Engineer: The target is a DUF2218 domain-containing protein from Sphingomonadaceae.

Target sequence: MFEAEARIATIDSSRYLTEIAKAWVHTYPVRYDALTAEIELPGGQLIMTADGDSLSLRLVGTDHERFDAAKEAVAKHVDRVAEHDTGVRCVWHEIS

Starting minibinder sequence: MTMEDFIEYAREEGDPRVGRKVRRAIEEFMEDNEAIWEFSTEEERENIMANIAADYVEEAAEEAANQ

Predicted structure:
């Protein structure tokens, strides 16, 4: 069991959430609204929660290589959405 | 099934411009999700490409209906 969390400081947290969810809505199972998202990536379940001042991310998986790949993919999508905003980065913290 | 197979699928369902959009969308997915793609099985890759292709066929039909 692998688990990681990240928190992104942004006043635009709902936009980050929806843009990231849209990137996968046509390729993986996605359930989302403006405040929460649940995405079933090959490397694990990604849960996102938009709180006015931040975006909270949680990833839980069972396969180490795919879990690491999912973390990298999520971080890349965060970087892309944030490209013109602040240089905000997704920093994963392992929970083990 | 290869990327060219999915592009041909999109052309058979409609407009050749849709086929070019499908190719670009698959290439963008591979670039944006490189690590996921690397560890995907052949079946998983085929499913990704099929979902993307179906999406653009549906989008093109929707645009035509909204003219």
């Amino acid at each position: 069991m692998f688990e990681a969390e990240a928190r992104i400081a942004t006043i635009d947290s709902s936009r980050y959430l929806t843009e990231i969810a849209k990137a996968w809505v046509h390729t993986y199972p996605v359930r989302y609204d403006a405040l929460t998202a649940e995405i079933e990536l090959p490397g694990g379940q990604l849960i996102m929660t938009a709180d006015g001042d931040s975006l909270s991310l949680r990833l839980v998986g069972t396969d180490h290589e795919r879990f690491d790949a999912a973390k990298e993919a999520v971080a890349k999508h965060v970087d892309r959405v944030a490209e013109h905003d602040t240089g905000v980065r997704c920093v994963w913290h392992e929970i083990s | 099934m290869t990327m060219e197979d999915f592009i041909e699928y999109a052309r058979e369902e409609g407009d050749p411009r849709v086929g070019r959009k499908v190719r670009r969308a698959i290439e963008e997915f591979m670039e944006d999700n490189e690590a996921i793609w690397e560890f995907s099985t052949e079946e998983e890759r085929e499913n990704i490409m099929a979902n993307i292709a179906a999406d653009y066929v549906e989008e093109a039909a929707e645009e035509a209906a909204n003219q």

Analyst: Every structure and outcome here is a computed prediction, not a laboratory measurement.

Engineer: What is the verdict on E31F in the binder?

Analyst: Neutral, as predicted. E31, in helix 2, hydrogen-bonds to target K76 through its backbone, and phenylalanine keeps that bond. A backbone contact can survive a change of side chain, which probably explains the tolerance. The starting design remains the running best.

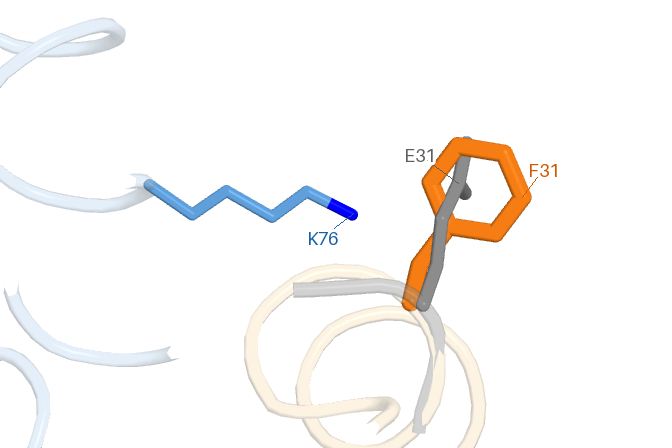
E31F beside target K76, with the old side chain gray, the new one orange and target residues blue. The close-ups each come from a single predicted structure, whose polar contacts are dashed; some don't hold up in repeat predictions, and the text doesn't count them.

Engineer: Is binding preserved, improved or reduced following D32S/A35I?

Analyst: Predicted binding is greatly reduced. Binder D32, in helix 2, forms a salt bridge with target R80, while A35, in helix 3, rests against target A69 and E72. The mutant cannot be placed reliably on the target. Serine removes a charge and isoleucine may crowd a snug site, but either could be responsible. Neither is kept.

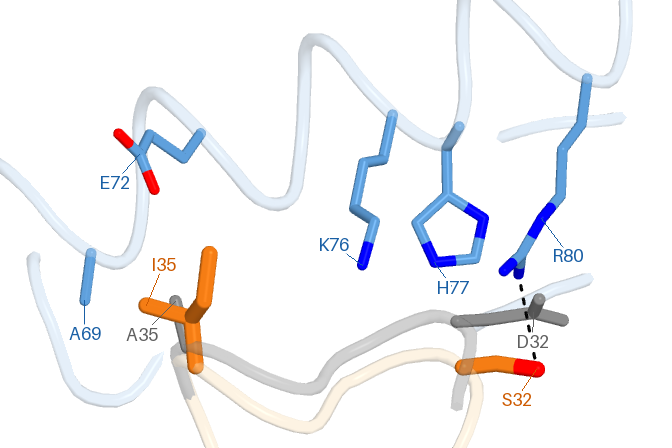
D32S/A35I with target A69, E72, K76, H77 and R80.

Engineer: With F29Y, would the binder hold the target more firmly?

Analyst: No, less firmly in the prediction, so F29 stays. Its ring, in helix 2, lies against target T27 and Y28. Tyrosine adds a hydroxyl that may be awkward to accommodate there, though the mutant's placement is too uncertain to show this.

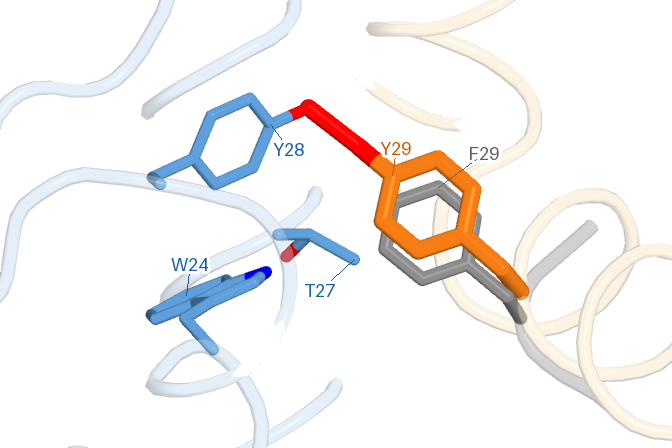
F29Y with target W24, T27 and Y28.

Engineer: What is the verdict on D55H?

Analyst: Strongly beneficial for predicted binding, making this the running best. In helix 4, aspartate and histidine both hydrogen-bond to target H26 and sit against it, so the contacts alone do not explain the gain. An imidazole ring may offer H26 a broader surface than a carboxylate does, at a lower cost of shedding water.

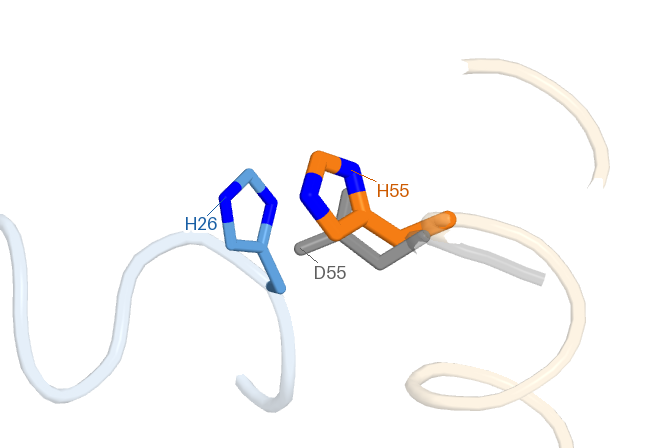
D55H beside target H26.

Engineer: Does I36V preserve, improve or reduce binding?

Analyst: It reduces modelled binding, and I36 is retained. From helix 3, isoleucine reaches target P42 and A73. Valine, one carbon smaller, keeps P42 but meets A69 instead of A73, and binder A35 loses touch with target E72. This nonpolar patch seems better filled by the longer side chain.

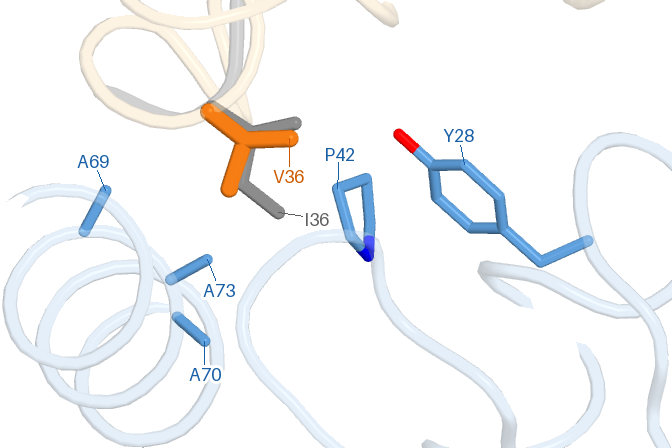
I36V with target Y28, P42, A69, A70 and A73.

Engineer: Would F39N give a firmer hold?

Analyst: No, the expected hold is about the same. F39, in helix 3, leans on target E65 and makes a backbone hydrogen bond to R66. Asparagine only grazes those residues and target A69, which suggests that the ring's contacts contribute little. The running best keeps F39.

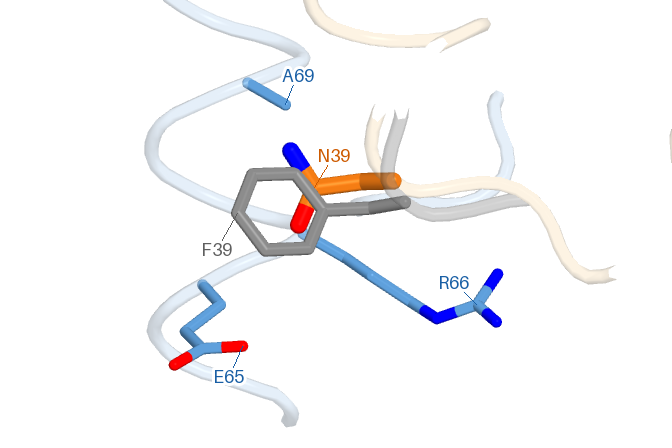
F39N with target E65, R66 and A69.

Engineer: And the verdict on F29Q/D32E?

Analyst: Strongly detrimental in the prediction, so both are dropped. Binder Q29 still touches target T27 but hydrogen-bonds to Y28 instead of packing against it. E32 trades the salt bridge with target R80 for a backbone hydrogen bond to K76. Binder E44 gains contact with target P42, but E31 loses its bond to K76, and the binder's loop residue N33 loses its hydrogen bonds to target W24 and H77. That wider disruption may be the cost, though it cannot be assigned to either substitution.

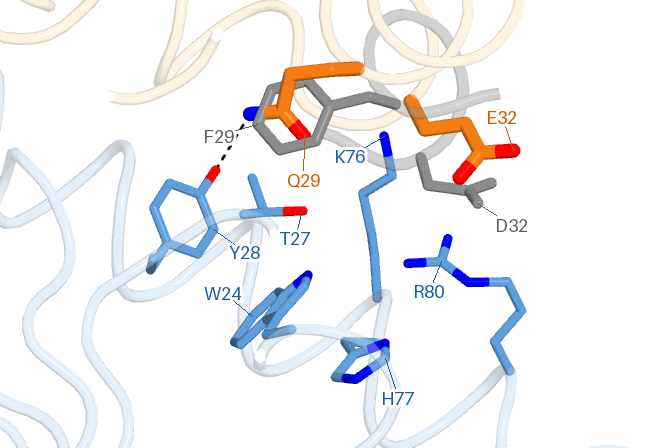
F29Q/D32E with target W24, T27, Y28, K76, H77 and R80.

Engineer: Is binding preserved, improved or reduced with I7V/I52L?

Analyst: Improved, by the computed outcome, and both enter the running best. Position 7, in helix 1, has no consistent contact with the target before or after. Position 52, in helix 4, sits against target T27 either way. Leucine's different branching may fit better or favor the helix, but its effect cannot be separated from that of I7V.

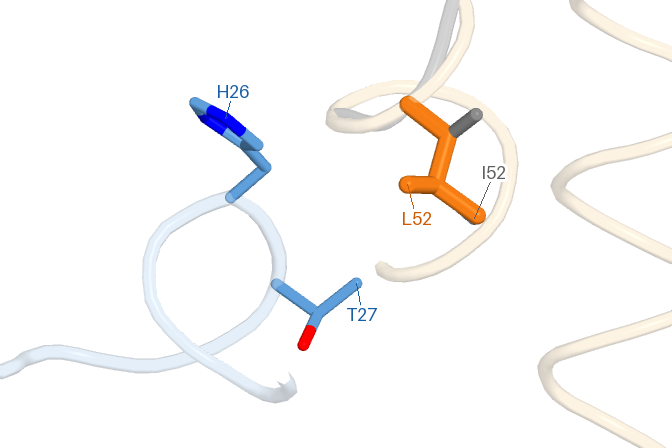
I52L with target H26 and T27.

Engineer: Would the binder grip more firmly with D32Y?

Analyst: No, it is predicted to grip far less firmly, and D32 stays. In this running best, D32 only brushes target K76 and H77. Tyrosine lies against K76 and R80, and binder I36 gains target A70. However, the hydrogen bonds from binder E31 to K76 and N33 to H77 disappear, as does L52's contact with target T27. The bulky ring apparently makes its contacts at the expense of others.

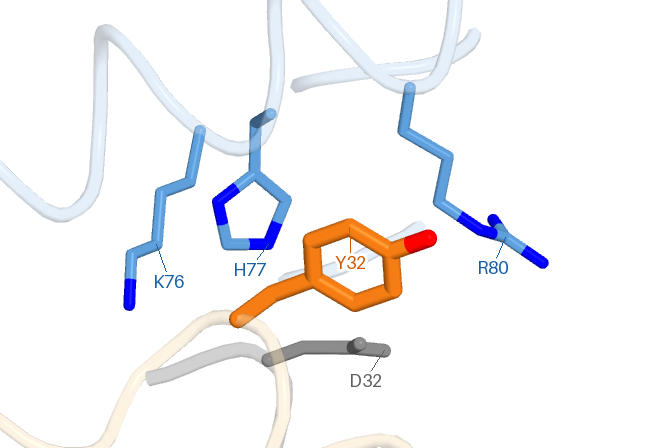
D32Y with target K76, H77 and R80.

Engineer: What is the verdict on D32N/L52F?

Analyst: Very detrimental to predicted binding, and neither carries forward. Beforehand, binder D32 skims target K76 and H77, and L52 rests on target T27. Afterward, no dependable bound arrangement emerges. The lost charge or the larger ring could matter, but the cause is unresolved.

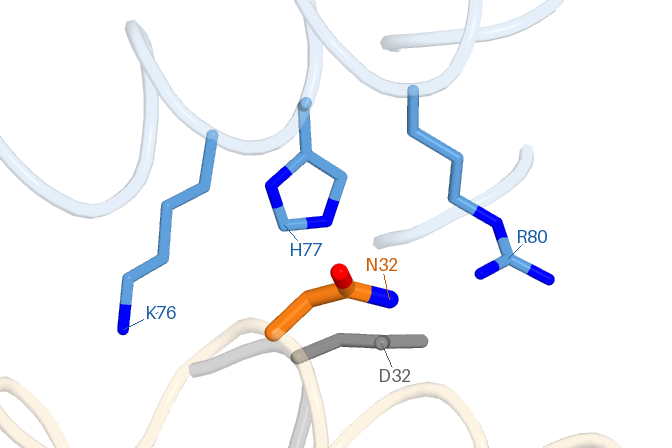
D32N with target K76, H77 and R80.

Engineer: Does L52Q/H55L leave binding preserved, improved or reduced?

Analyst: Sharply reduced in the prediction, so the running best stands. Binder Q52 hydrogen-bonds to target T27 in place of leucine's packing, while L55 touches target H26 without histidine's hydrogen bond. Binder E28 and E31 gain salt bridges to target R80, but F29 leaves target T27 and Y28, and binder I48 also leaves Y28. The new polar contacts seem a poor exchange for that packing, whichever substitution drives the shift.

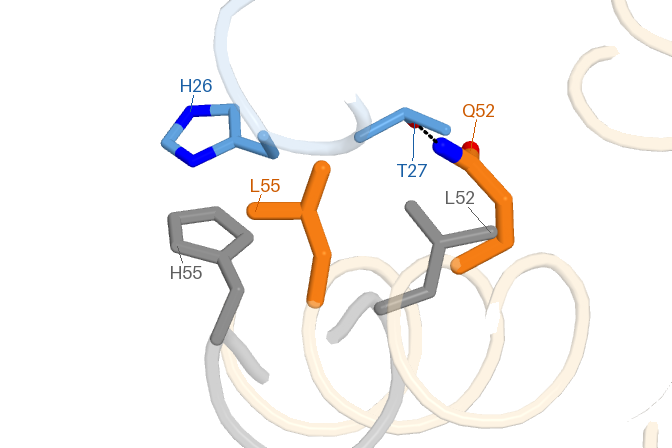
L52Q/H55L with target H26 and T27.

Engineer: With I48V, would the hold be firmer?

Analyst: Yes, the modelled hold is firmer, and this mutant becomes the running best. Valine, in helix 4, meets target T27 and Y28 just as isoleucine does. The smaller side chain may seat more comfortably, though the contacts give no clear reason. Binder H55 loses its hydrogen bond to target H26, so that bond appears dispensable.

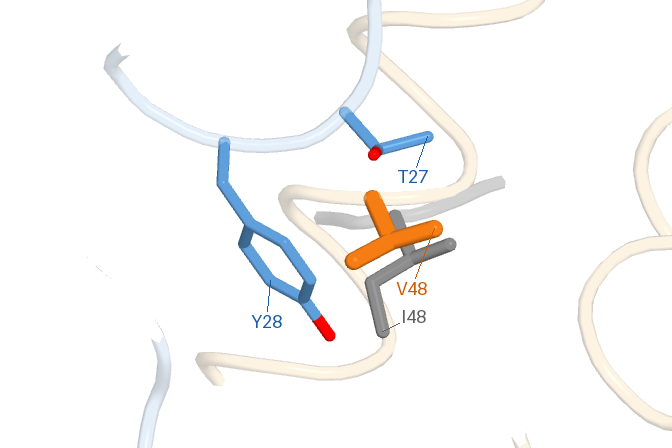
I48V with target T27 and Y28.

Engineer: Your verdict on D32N/N33Q?

Analyst: Predicted to be highly detrimental, so neither is kept. Binder D32 bridges to target R80 in the running best, whereas N32 finds no lasting partner. Q33 presses against target W24 and H77 but hydrogen-bonds only to H77, where N33 bonds to both. Binder A35 also loses target E72. Both the missing charge and the longer amide are plausible causes.

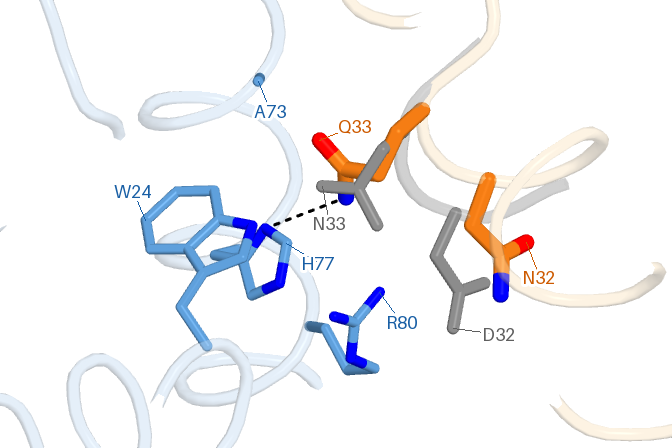
D32N/N33Q with target W24, A73, H77 and R80.

Engineer: Is binding preserved, improved or reduced following S40Y?

Analyst: Expected binding is greatly reduced, and S40 stays. This binder loop residue makes only glancing contact with target Y28, P42 and R66. With tyrosine, the binder's position on the target becomes uncertain. There may be room for serine here but not for a large ring.

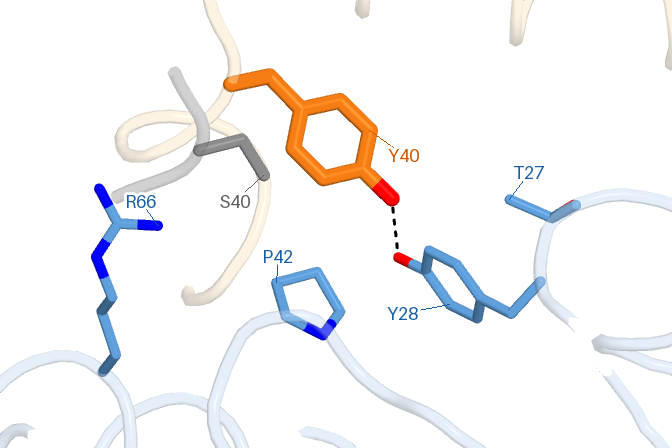
S40Y with target T27, Y28, P42 and R66.

Engineer: Would D32P/F39D hold the target more firmly?

Analyst: No, far less firmly as computed, and both are set aside. Binder P32 touches target H77 and R80 without the salt bridge, and D39 scarcely reaches target E65, R66 and A69. Binder H55 regains its bond to target H26, while A35 loses target E72. Proline may distort helix 2, and aspartate may be repelled by E65. The tolerance of F39N points toward proline, but does not test a negative charge at 39.

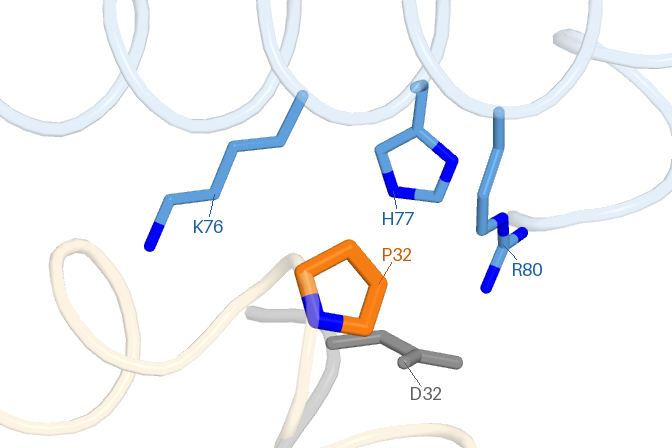
D32P with target K76, H77 and R80.

Engineer: What is the verdict on D32E/H55D?

Analyst: Detrimental in the prediction, leaving the running best unchanged. Binder E32 keeps the charge but loses the bridge to target R80, making only faint contact with K76 and H77. D55 hydrogen-bonds to target H26 instead of packing against it. Reversing the favorable D55H could account for the decline, so glutamate's share is unknown.

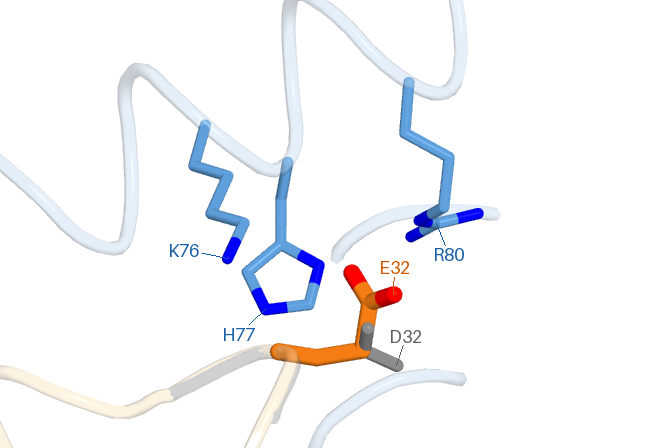
D32E with target K76, H77 and R80.

Engineer: Which design is best overall?

Analyst: The one carrying I7V/I48V/I52L/D55H. Its predicted binding is far better than the starting design's, and its interface is modelled with confidence.

Final sequence: MTMEDFVEYAREEGDPRVGRKVRRAIEEFMEDNEAIWEFSTEEERENVMANLAAHYVEEAAEEAANQ

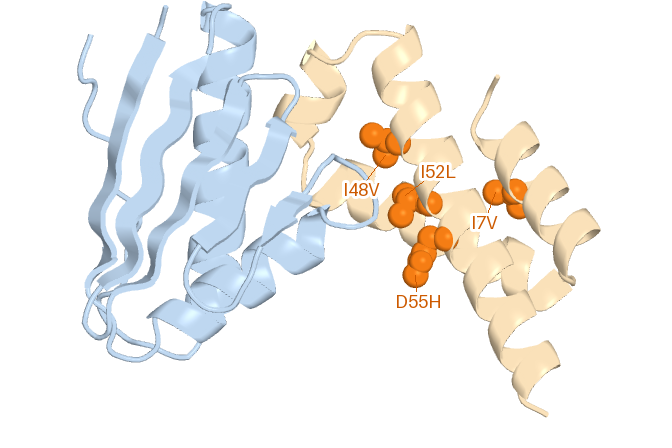
The whole final complex, with the target pale blue, the binder pale orange and the side chains of I7V/I48V/I52L/D55H as orange spheres.

Engineer: What does this target want from a binder?

Analyst: The predictions favor close packing along target H26, T27 and Y28. Histidine at binder position 55, against H26, gives the largest gain. Phenylalanine at 29 and a compact valine at 48 cover T27 and Y28. Leucine at 52, favored together with I7V, also meets T27, and binder N51 hydrogen-bonds to that residue's backbone.

They also favor short polar side chains at binder 32 and 33: aspartate for target R80, and asparagine for target W24 and H77. In helix 3, the best design keeps a small alanine at 35 against target A69 and E72, and isoleucine at 36 against P42, A70 and A73. Binder E44 pairs with target R66, while positions 31 and 39 tolerate phenylalanine and asparagine, respectively.

The predictions disfavor tyrosine at 29 or 40, shortening I36 to valine, and the L52Q/H55L pair. Every mutant that replaces D32 also fares worse, although only D32Y isolates that position, so aspartate is the best-supported choice there.